The target was a DUF3870 domain-containing protein from *Clostridium*, and the binder was a nanobody. The site posed a mixed chemical problem. Its helices offered greasy and aromatic side chains suited to hydrophobic packing, but a lysine sat among them and an aspartate lay close by, while the adjoining loops added polar groups and an exposed phenylalanine. A binder therefore had to bury nonpolar surface without leaving charges poorly matched. All structures and all changes in binding described here were computed by a predictive model; none was measured at the bench.

Target sequence: MRKNKIFISAYSKLPQGISAAEIYVEAAMSLVVDRNTGTIYDMECTLATDIAKEYIKDIVVGRNINQIDDIIQDIKDNYLGTAQRAVIAVLTNCYKRYMLVHVNFDENK

Starting nanobody, the first baseline: QVQLQESGGGLVQAGGSLRLSCAVSGIIVSILLNYWYRQAPGKQRELVAIIILEELEKYADSAKGRFTISRDNTKNTVYLQMDNLKPEDTAVYYCNARLGSRQYWGQGTQVTVSS

A model of the two together, with the target as the first chain:
Amino acid sequence: MRKNKIFISAYSKLPQGISAAEIYVEAAMSLVVDRNTGTIYDMECTLATDIAKEYIKDIVVGRNINQIDDIIQDIKDNYLGTAQRAVIAVLTNCYKRYMLVHVNFDENK
Amino acid sequence: QVQLQESGGGLVQAGGSLRLSCAVSGIIVSILLNYWYRQAPGKQRELVAIIILEELEKYADSAKGRFTISRDNTKNTVYLQMDNLKPEDTAVYYCNARLGSRQYWGQGTQVTVSS
């Protein structure tokens, strides 16, 4: 298991709308992803409620991080909570971390 | 509707500098992976520079030390600063952006470096 999987974590800062703080709220997410295939094995995030955490986990786990645009669309369509933008931002930062490992100059996918 | 529009190309003497711009509309540039490609006449298109995250850039060997990719999130624009230009840098330069399975291209801007 650990041979092919990598741990990715990221956060984003929310300007407003999620908490009583007038400046921003940090959202964090951790993924366990297959290094080679991009399969997402596990996810945790810092959303305010357990229902929200579990709902986002259900959307994300088992999906492929290389198809992040499809995952984002599902969140836009189905997660209508006030933290939607924060979830999309932090998930996108995880995706960029994964892509950092795989981007090269041979014009690979 | 996502659109990428390059500008800033032109004719410049060898040793000179140019700054290319790629204005992005229809999507927030900060969620994208951004690329600059170039294609000289009769040659294959080649990757020149990538920006993945803030301050995490990669460059082709031919561009290292001379070119700098950057992004301004407030203007939703990607840049390629090209210094110490050489005649072999003559090409059409294309802005490219990717998000997962989606890919977007600009129309390109011509850069011509005369000796």

Residues were numbered sequentially along each chain, not by an antibody scheme. In the starting model, the first binding loop (CDR1) lay near the target's Thr92, Tyr95, Lys96 and Met99. The second (CDR2) covered Lys96, Leu100 and Phe105, and the third (CDR3) reached Ile68, Asp69 and Tyr95.

The first design carried the mutation Leu56 to Pro in CDR2, and predicted binding was essentially unchanged, so the baseline stayed as it was. Leu56 had packed against the target's Leu100, whereas Pro56 made no lasting contact. Nearby binder residues shifted: Leu53 and Glu57 now packed on Leu100, Leu53 left Arg97, and the backbone of Ile52 hydrogen-bonded to Lys96. These new contacts may have offset the lost one.

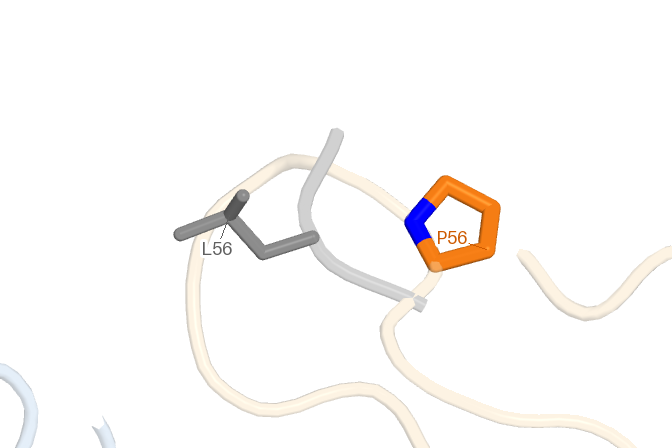
Leu56 to Pro, with the old binder laid onto the new pose, the old side chain in gray and the new one in orange; target residues would be blue, but none lies close enough to be drawn. The close-ups each come from a single predicted structure, whose polar contacts are dashed; a bond that most other predictions lack is treated as absent in the text.

Ile52 to Pro, also in CDR2, was predicted to be severely damaging, and the baseline was kept. Ile52 had packed on the target's Lys96 and Leu100. With proline there, the model gave no reliable placement, so individual contacts could not be compared. Proline's smaller nonpolar side chain probably filled this spot less well.

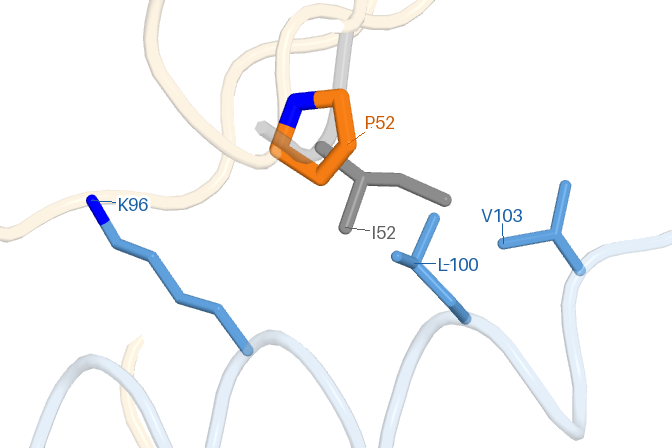
Ile52 to Pro, shown with Lys96, Leu100 and Val103 of the target.

The next design combined Leu33 to Phe in CDR1 with Gly100 to His in CDR3. Predicted binding was far weaker, and the pair was not carried forward. Leu33 had packed on the target's Tyr95 and Met99, while the backbone of Gly100 had hydrogen-bonded to Tyr95. Neither replacement was placed with confidence. Both added bulk, which the close-fitting surface may not have accommodated, but the design could not show which mutation did the harm.

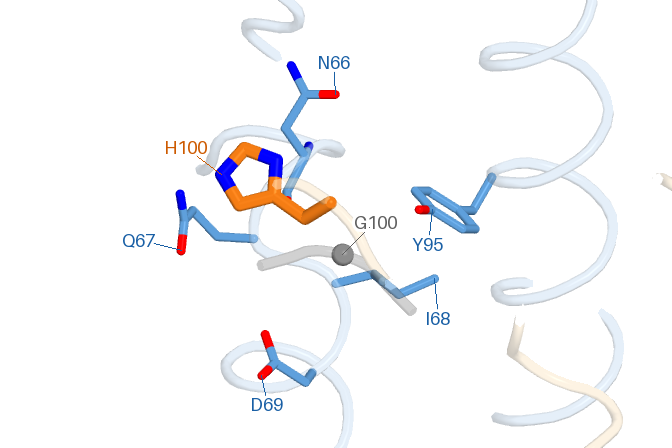
Gly100 to His, shown with Asn66, Gln67, Ile68, Asp69 and Tyr95 of the target.

Leu99 to Pro, in CDR3, was expected to hurt binding badly, leaving the baseline in place. Leu99 had packed on the target's Ile68 and Tyr95, a nonpolar and an aromatic partner. The position of Pro99 was too uncertain to interpret contact by contact. A likely factor was the loss of leucine's larger hydrophobic side chain.

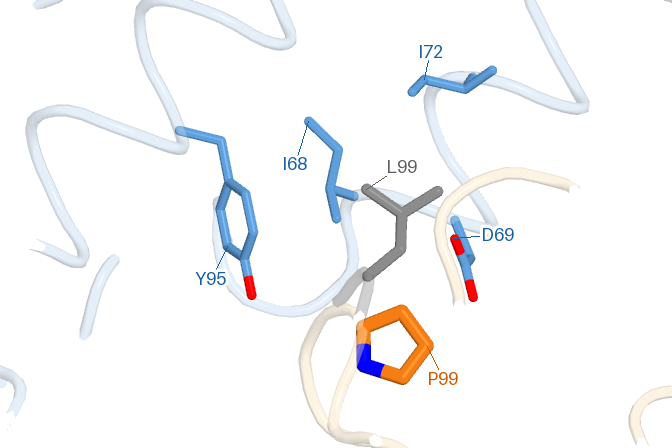
Leu99 to Pro, shown with Ile68, Asp69, Ile72 and Tyr95 of the target.

Two CDR2 mutations came next, Leu53 to Glu and Lys58 to Phe. Together they were predicted to be damaging, and the baseline remained. Leu53 had packed along the target's Lys96 and Arg97; Lys58 had packed on Phe105 and used its side chain to hydrogen-bond to the backbone of Val103. Neither new residue had a dependable modelled position. Charge alone would have favored glutamate near Lys96 and Arg97, so the result was not explained by simple charge matching, and the two effects remained entangled.

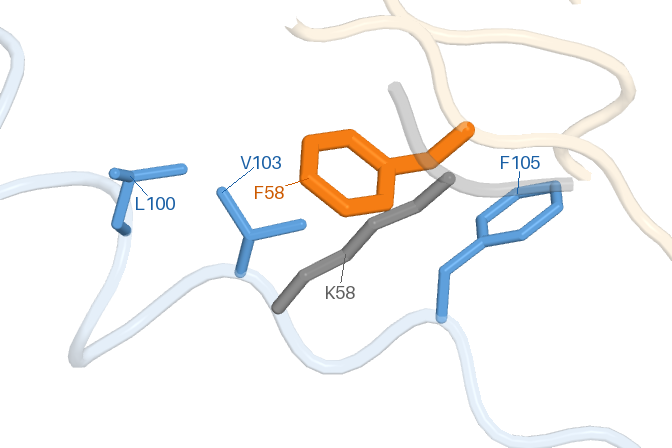
Lys58 to Phe, shown with Leu100, Val103 and Phe105 of the target.

Ile31 to Leu in CDR1 was then paired with Leu56 to Tyr in CDR2. Predicted binding was stronger, and this design became the new baseline. Position 31 packed on the target's Thr92 before and after, and position 56 likewise kept its packing on Leu100. The listed contacts therefore did not account for the gain, nor did they reveal which mutation supplied it.

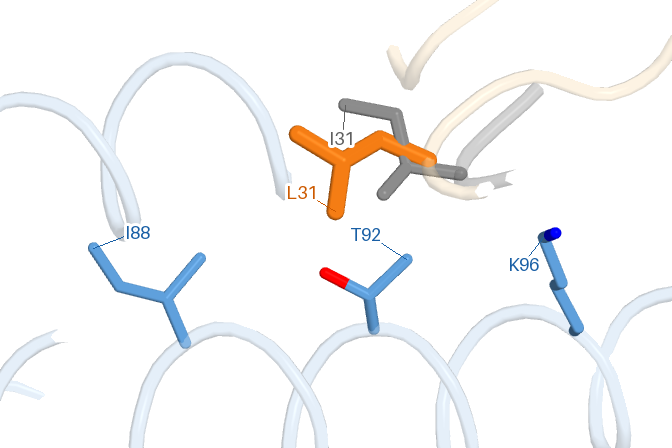
Ile31 to Leu, shown with Ile88, Thr92 and Lys96 of the target.

From this baseline, Ile50 to Phe in CDR2 was combined with Arg102 to Tyr in CDR3, and the pair was expected to hurt; neither was kept. Phe50 retained packing on the target's Phe105 and added Val103. Tyr102 still packed on Asp69 but lost arginine's salt bridge to it. Elsewhere, Leu47 gained packing on Asn108 and Tyr56 on Val103, while Lys58 lost its hydrogen bond to the Val103 backbone. Losing the positive charge opposite Asp69 was a plausible cause, though not an isolated one.

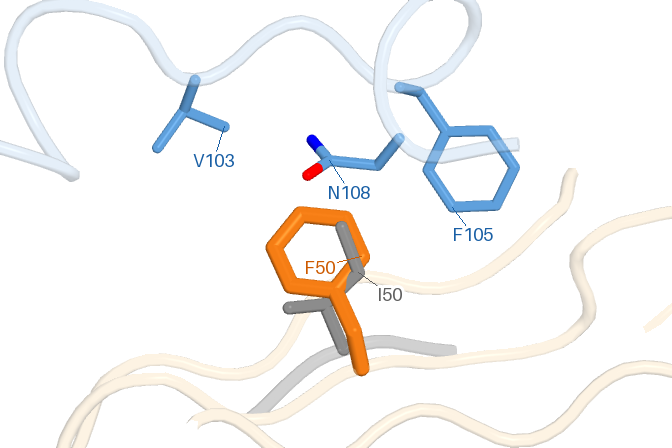
Ile50 to Phe, shown with Val103, Phe105 and Asn108 of the target.

Ile52 to Met was predicted to be highly damaging, so Ile52 was retained. In the current baseline, Ile52 packed on the target's Lys96, Leu100 and Val103. Met52 kept Leu100 and Val103, exchanged its packing on Lys96 for packing on Met99, and gained a backbone hydrogen bond to Lys96. Lys58 lost its bond to the Val103 backbone. Because much of the packing survived, the contacts did not explain so large a loss.

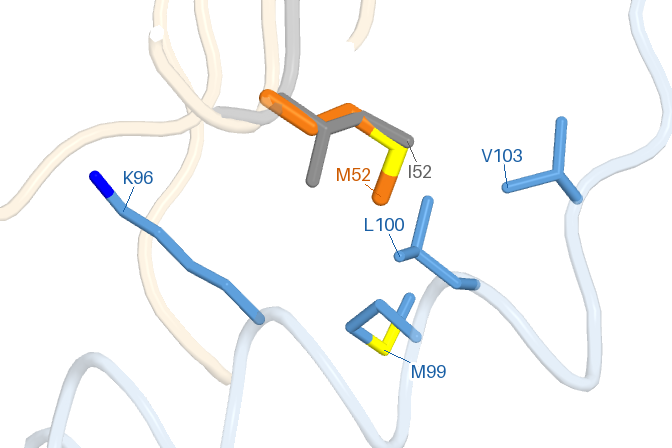
Ile52 to Met, shown with Lys96, Met99, Leu100 and Val103 of the target.

The following design joined Leu32 to Met in CDR1 with Ile52 to Pro in CDR2. Its predicted binding was much weaker, and the baseline did not change. The backbone of Leu32 had hydrogen-bonded to the target's Lys96, while Ile52 had packed on Lys96, Leu100 and Val103. Neither substitute was modelled in a trustworthy position. Since Pro52 alone had already been predicted to be very harmful in the starting design, it probably contributed here too; the effect of Met32 could not be separated.

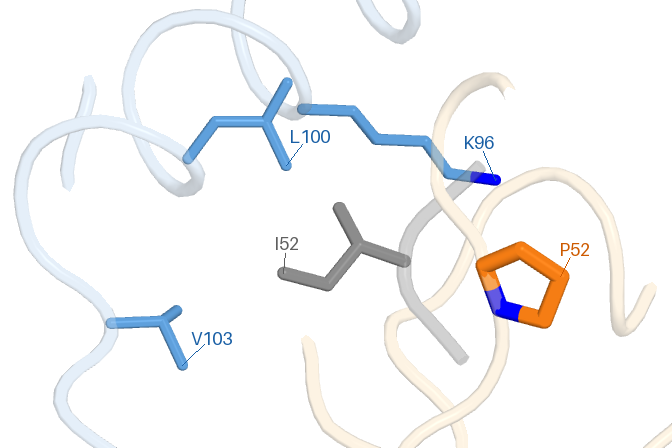
Ile52 to Pro, laid onto the earlier design's pose and shown with Lys96, Leu100 and Val103 of the target.

Ile52 to Val was next tested alongside Ser101 to Leu in CDR3. The combination was predicted to be damaging, and it was set aside. Val52 still packed on the target's Lys96 and Leu100 but no longer on Val103. Leu101 kept a backbone hydrogen bond with Asn66 and packed on Gln67, yet lost serine's backbone and side-chain hydrogen bonds to Asp69. Lys58 also lost its bond to the Val103 backbone, and Leu99 its packing on Tyr95. A nonpolar leucine side chain could not replace serine's polar interaction with Asp69, which may have contributed to the loss.

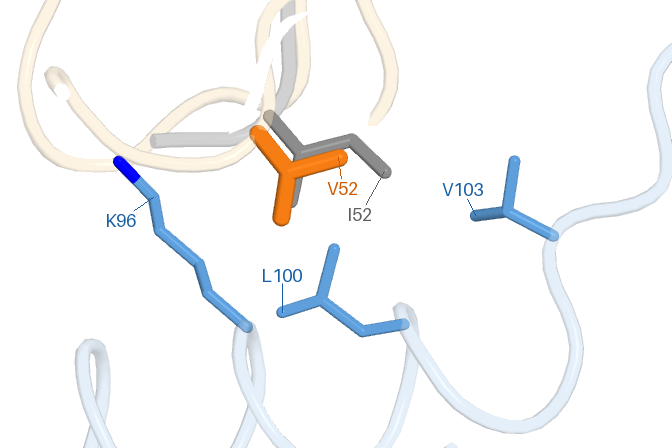
Ile52 to Val, shown with Lys96, Leu100 and Val103 of the target.

Tyr56 to Leu, which restored the starting residue, was combined with Ser101 to Gly. Predicted binding was weaker, and the baseline was retained. Leu56 packed on the target's Leu100 just as Tyr56 had. Gly101 preserved the backbone hydrogen bonds to Asn66 and Asp69 but, lacking a side chain, lost serine's additional bond to Asp69. That missing polar group was a reasonable suspect, although the change at position 56 could also have mattered.

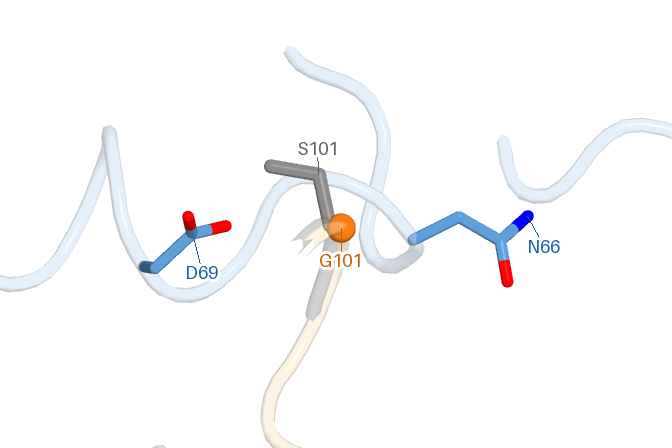
Ser101 to Gly, shown with Asn66 and Asp69 of the target.

Tyr59 to Leu in CDR2 and Gly100 to Asn in CDR3 were introduced together, and the design was expected to bind far less well; it was not adopted. Tyr59 had made only marginal contact with the target's Phe105, whereas the Gly100 backbone had hydrogen-bonded to Tyr95. Neither new side chain could be located with confidence. As with His100, asparagine placed a side chain where glycine had none, and crowding was a possible cause, but again a second mutation was present.

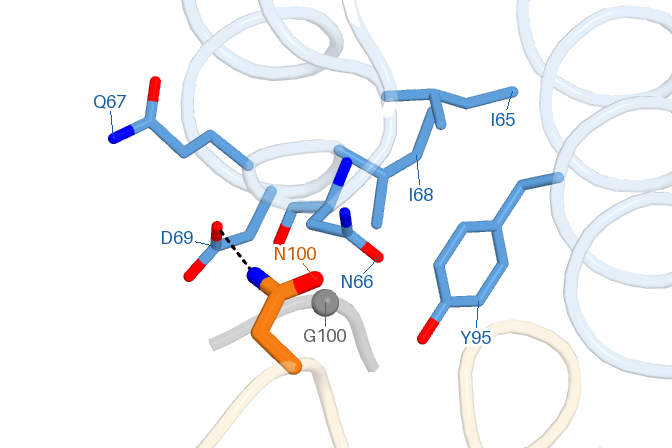
Gly100 to Asn, shown with Ile65, Asn66, Gln67, Ile68, Asp69 and Tyr95 of the target.

Ser30 to Thr in CDR1, together with Tyr56 to Ala in CDR2, was predicted to be tolerated, with no meaningful change in binding, and the baseline was left alone. Thr30 preserved the backbone hydrogen bond to the target's Lys96. Ala56 retained only a slight contact with Leu100, where Tyr56 had packed. The small alanine side chain suggested that extensive packing at position 56 was not essential, unless Thr30 masked a loss.

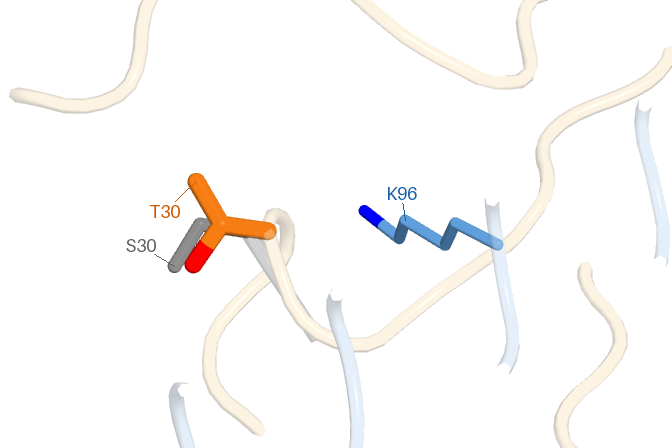
Ser30 to Thr, shown with Lys96 of the target.

Ser101 to Thr was paired with Gln103 to Glu, both in CDR3. This design was predicted to be advantageous and replaced the baseline. Thr101 kept the backbone and side-chain hydrogen bonds to the target's Asp69 and gained packing on Gln67, but lost the backbone bond with Asn66. Position 103 made no lasting contact before or after. Threonine's retained hydroxyl and extra methyl group offered a plausible reason for the gain, though a contribution from Glu103 could not be excluded.

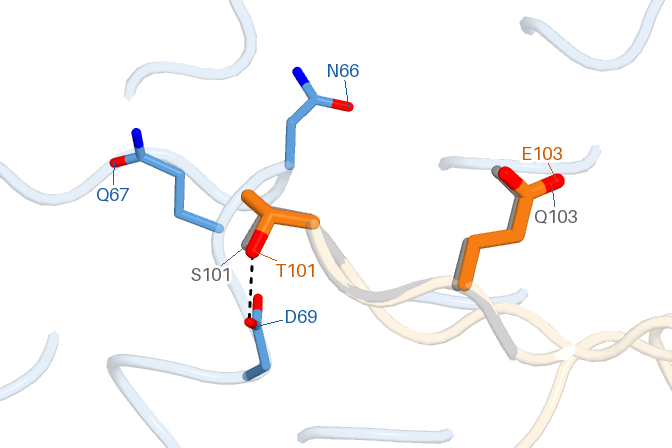
Ser101 to Thr and Gln103 to Glu, shown with Asn66, Gln67 and Asp69 of the target.

With Leu53 to Thr in CDR2, predicted binding stayed about level, and the baseline stood. Both leucine and threonine packed on the target's Lys96. That shared contact was consistent with the neutral result, despite threonine's smaller and more polar side chain.

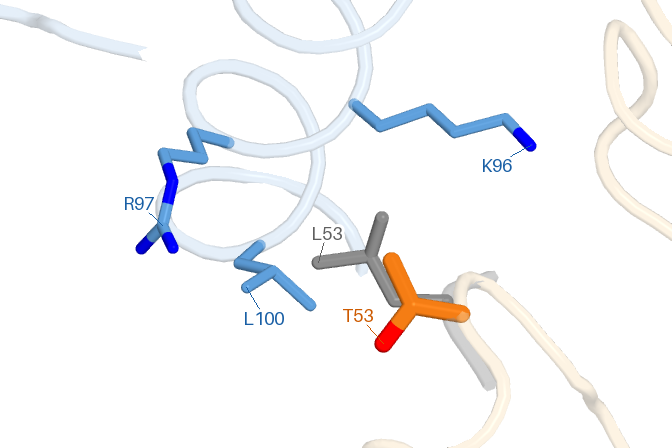
Leu53 to Thr, shown with Lys96, Arg97 and Leu100 of the target.

At the same position, Leu53 to Phe was expected to help, and it became the new baseline. Leu53 had packed only on the target's Lys96; Phe53 packed on Tyr95, Lys96 and Met99. The whole pose shifted. Leu31 gained packing on Ile72 and Tyr95 and a backbone hydrogen bond to Tyr95, while Ser30 and Leu32 lost their backbone bonds to Lys96 and Leu33 its packing on Tyr95. Phenylalanine's larger aromatic surface probably favored the broader nonpolar contact.

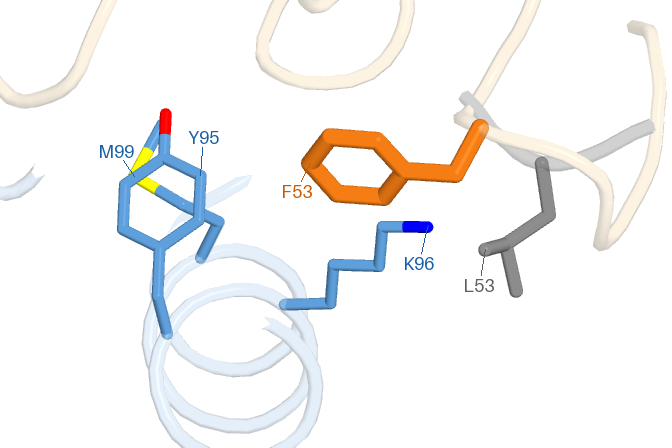
Leu53 to Phe, with the old binder laid onto the new pose and Tyr95, Lys96 and Met99 of the target shown.

This last design was the best overall, with predicted binding far stronger than that of the starting nanobody. It combined Ile31 to Leu, Leu53 to Phe, Leu56 to Tyr, Ser101 to Thr and Gln103 to Glu.

Final nanobody: QVQLQESGGGLVQAGGSLRLSCAVSGIIVSLLLNYWYRQAPGKQRELVAIIIFEEYEKYADSAKGRFTISRDNTKNTVYLQMDNLKPEDTAVYYCNARLGTREYWGQGTQVTVSS

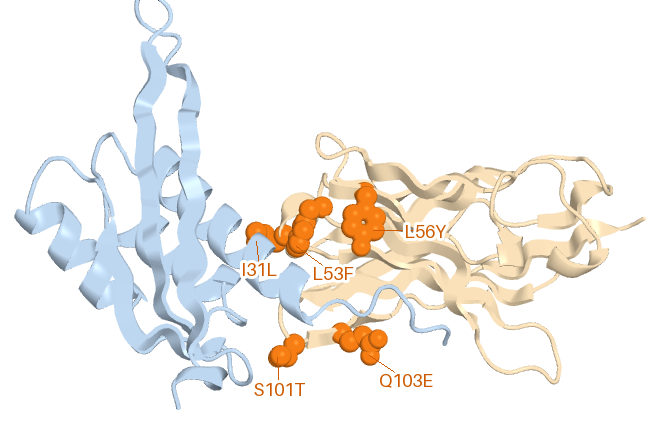
The whole final complex, with the target in pale blue, the binder in pale orange and the side chains that differ from the start as orange spheres.

The predictions favored a binder that covered the target's helical face with nonpolar side chains and answered its charges at the edges. Phe53 gave the clearest lesson, because it was tested alone: a large aromatic residue there suited Tyr95, Met99 and the side chain of Lys96. Threonine was merely tolerated, and glutamate appeared only in a weaker pair. Leu31 joined this surface at Ile72 and Tyr95 in the final model, although its own contribution was never isolated.

Position 52 favored isoleucine, which packed on Val103 and Phe105 in the final pose. Proline and methionine were each predicted to be very damaging on their own, and valine fared poorly in a pair, so even another nonpolar residue was not a safe substitute. Leucine was likewise preferred to proline at position 99.

In CDR3, position 101 appeared to want a small side chain with a hydroxyl group. Threonine occurred in an improved pair, while leucine and glycine occurred in weaker ones. Arg102 was worth keeping for its salt bridge with Asp69, though its replacement was tested only alongside another mutation. Gly100 was best left without a side chain, since both substitutions there accompanied severe predicted losses, again in pairs. Lys58, which packed on Phe105, also seemed worth preserving, with the same reservation.

Position 56 was more permissive: proline alone was neutral, and alanine was tolerated in a pair. Charge needed care as well. Glu54 formed a salt bridge with Lys96 in the final model, whereas Arg98 lay near the like-charged Lys109, a possible weakness that no design tested.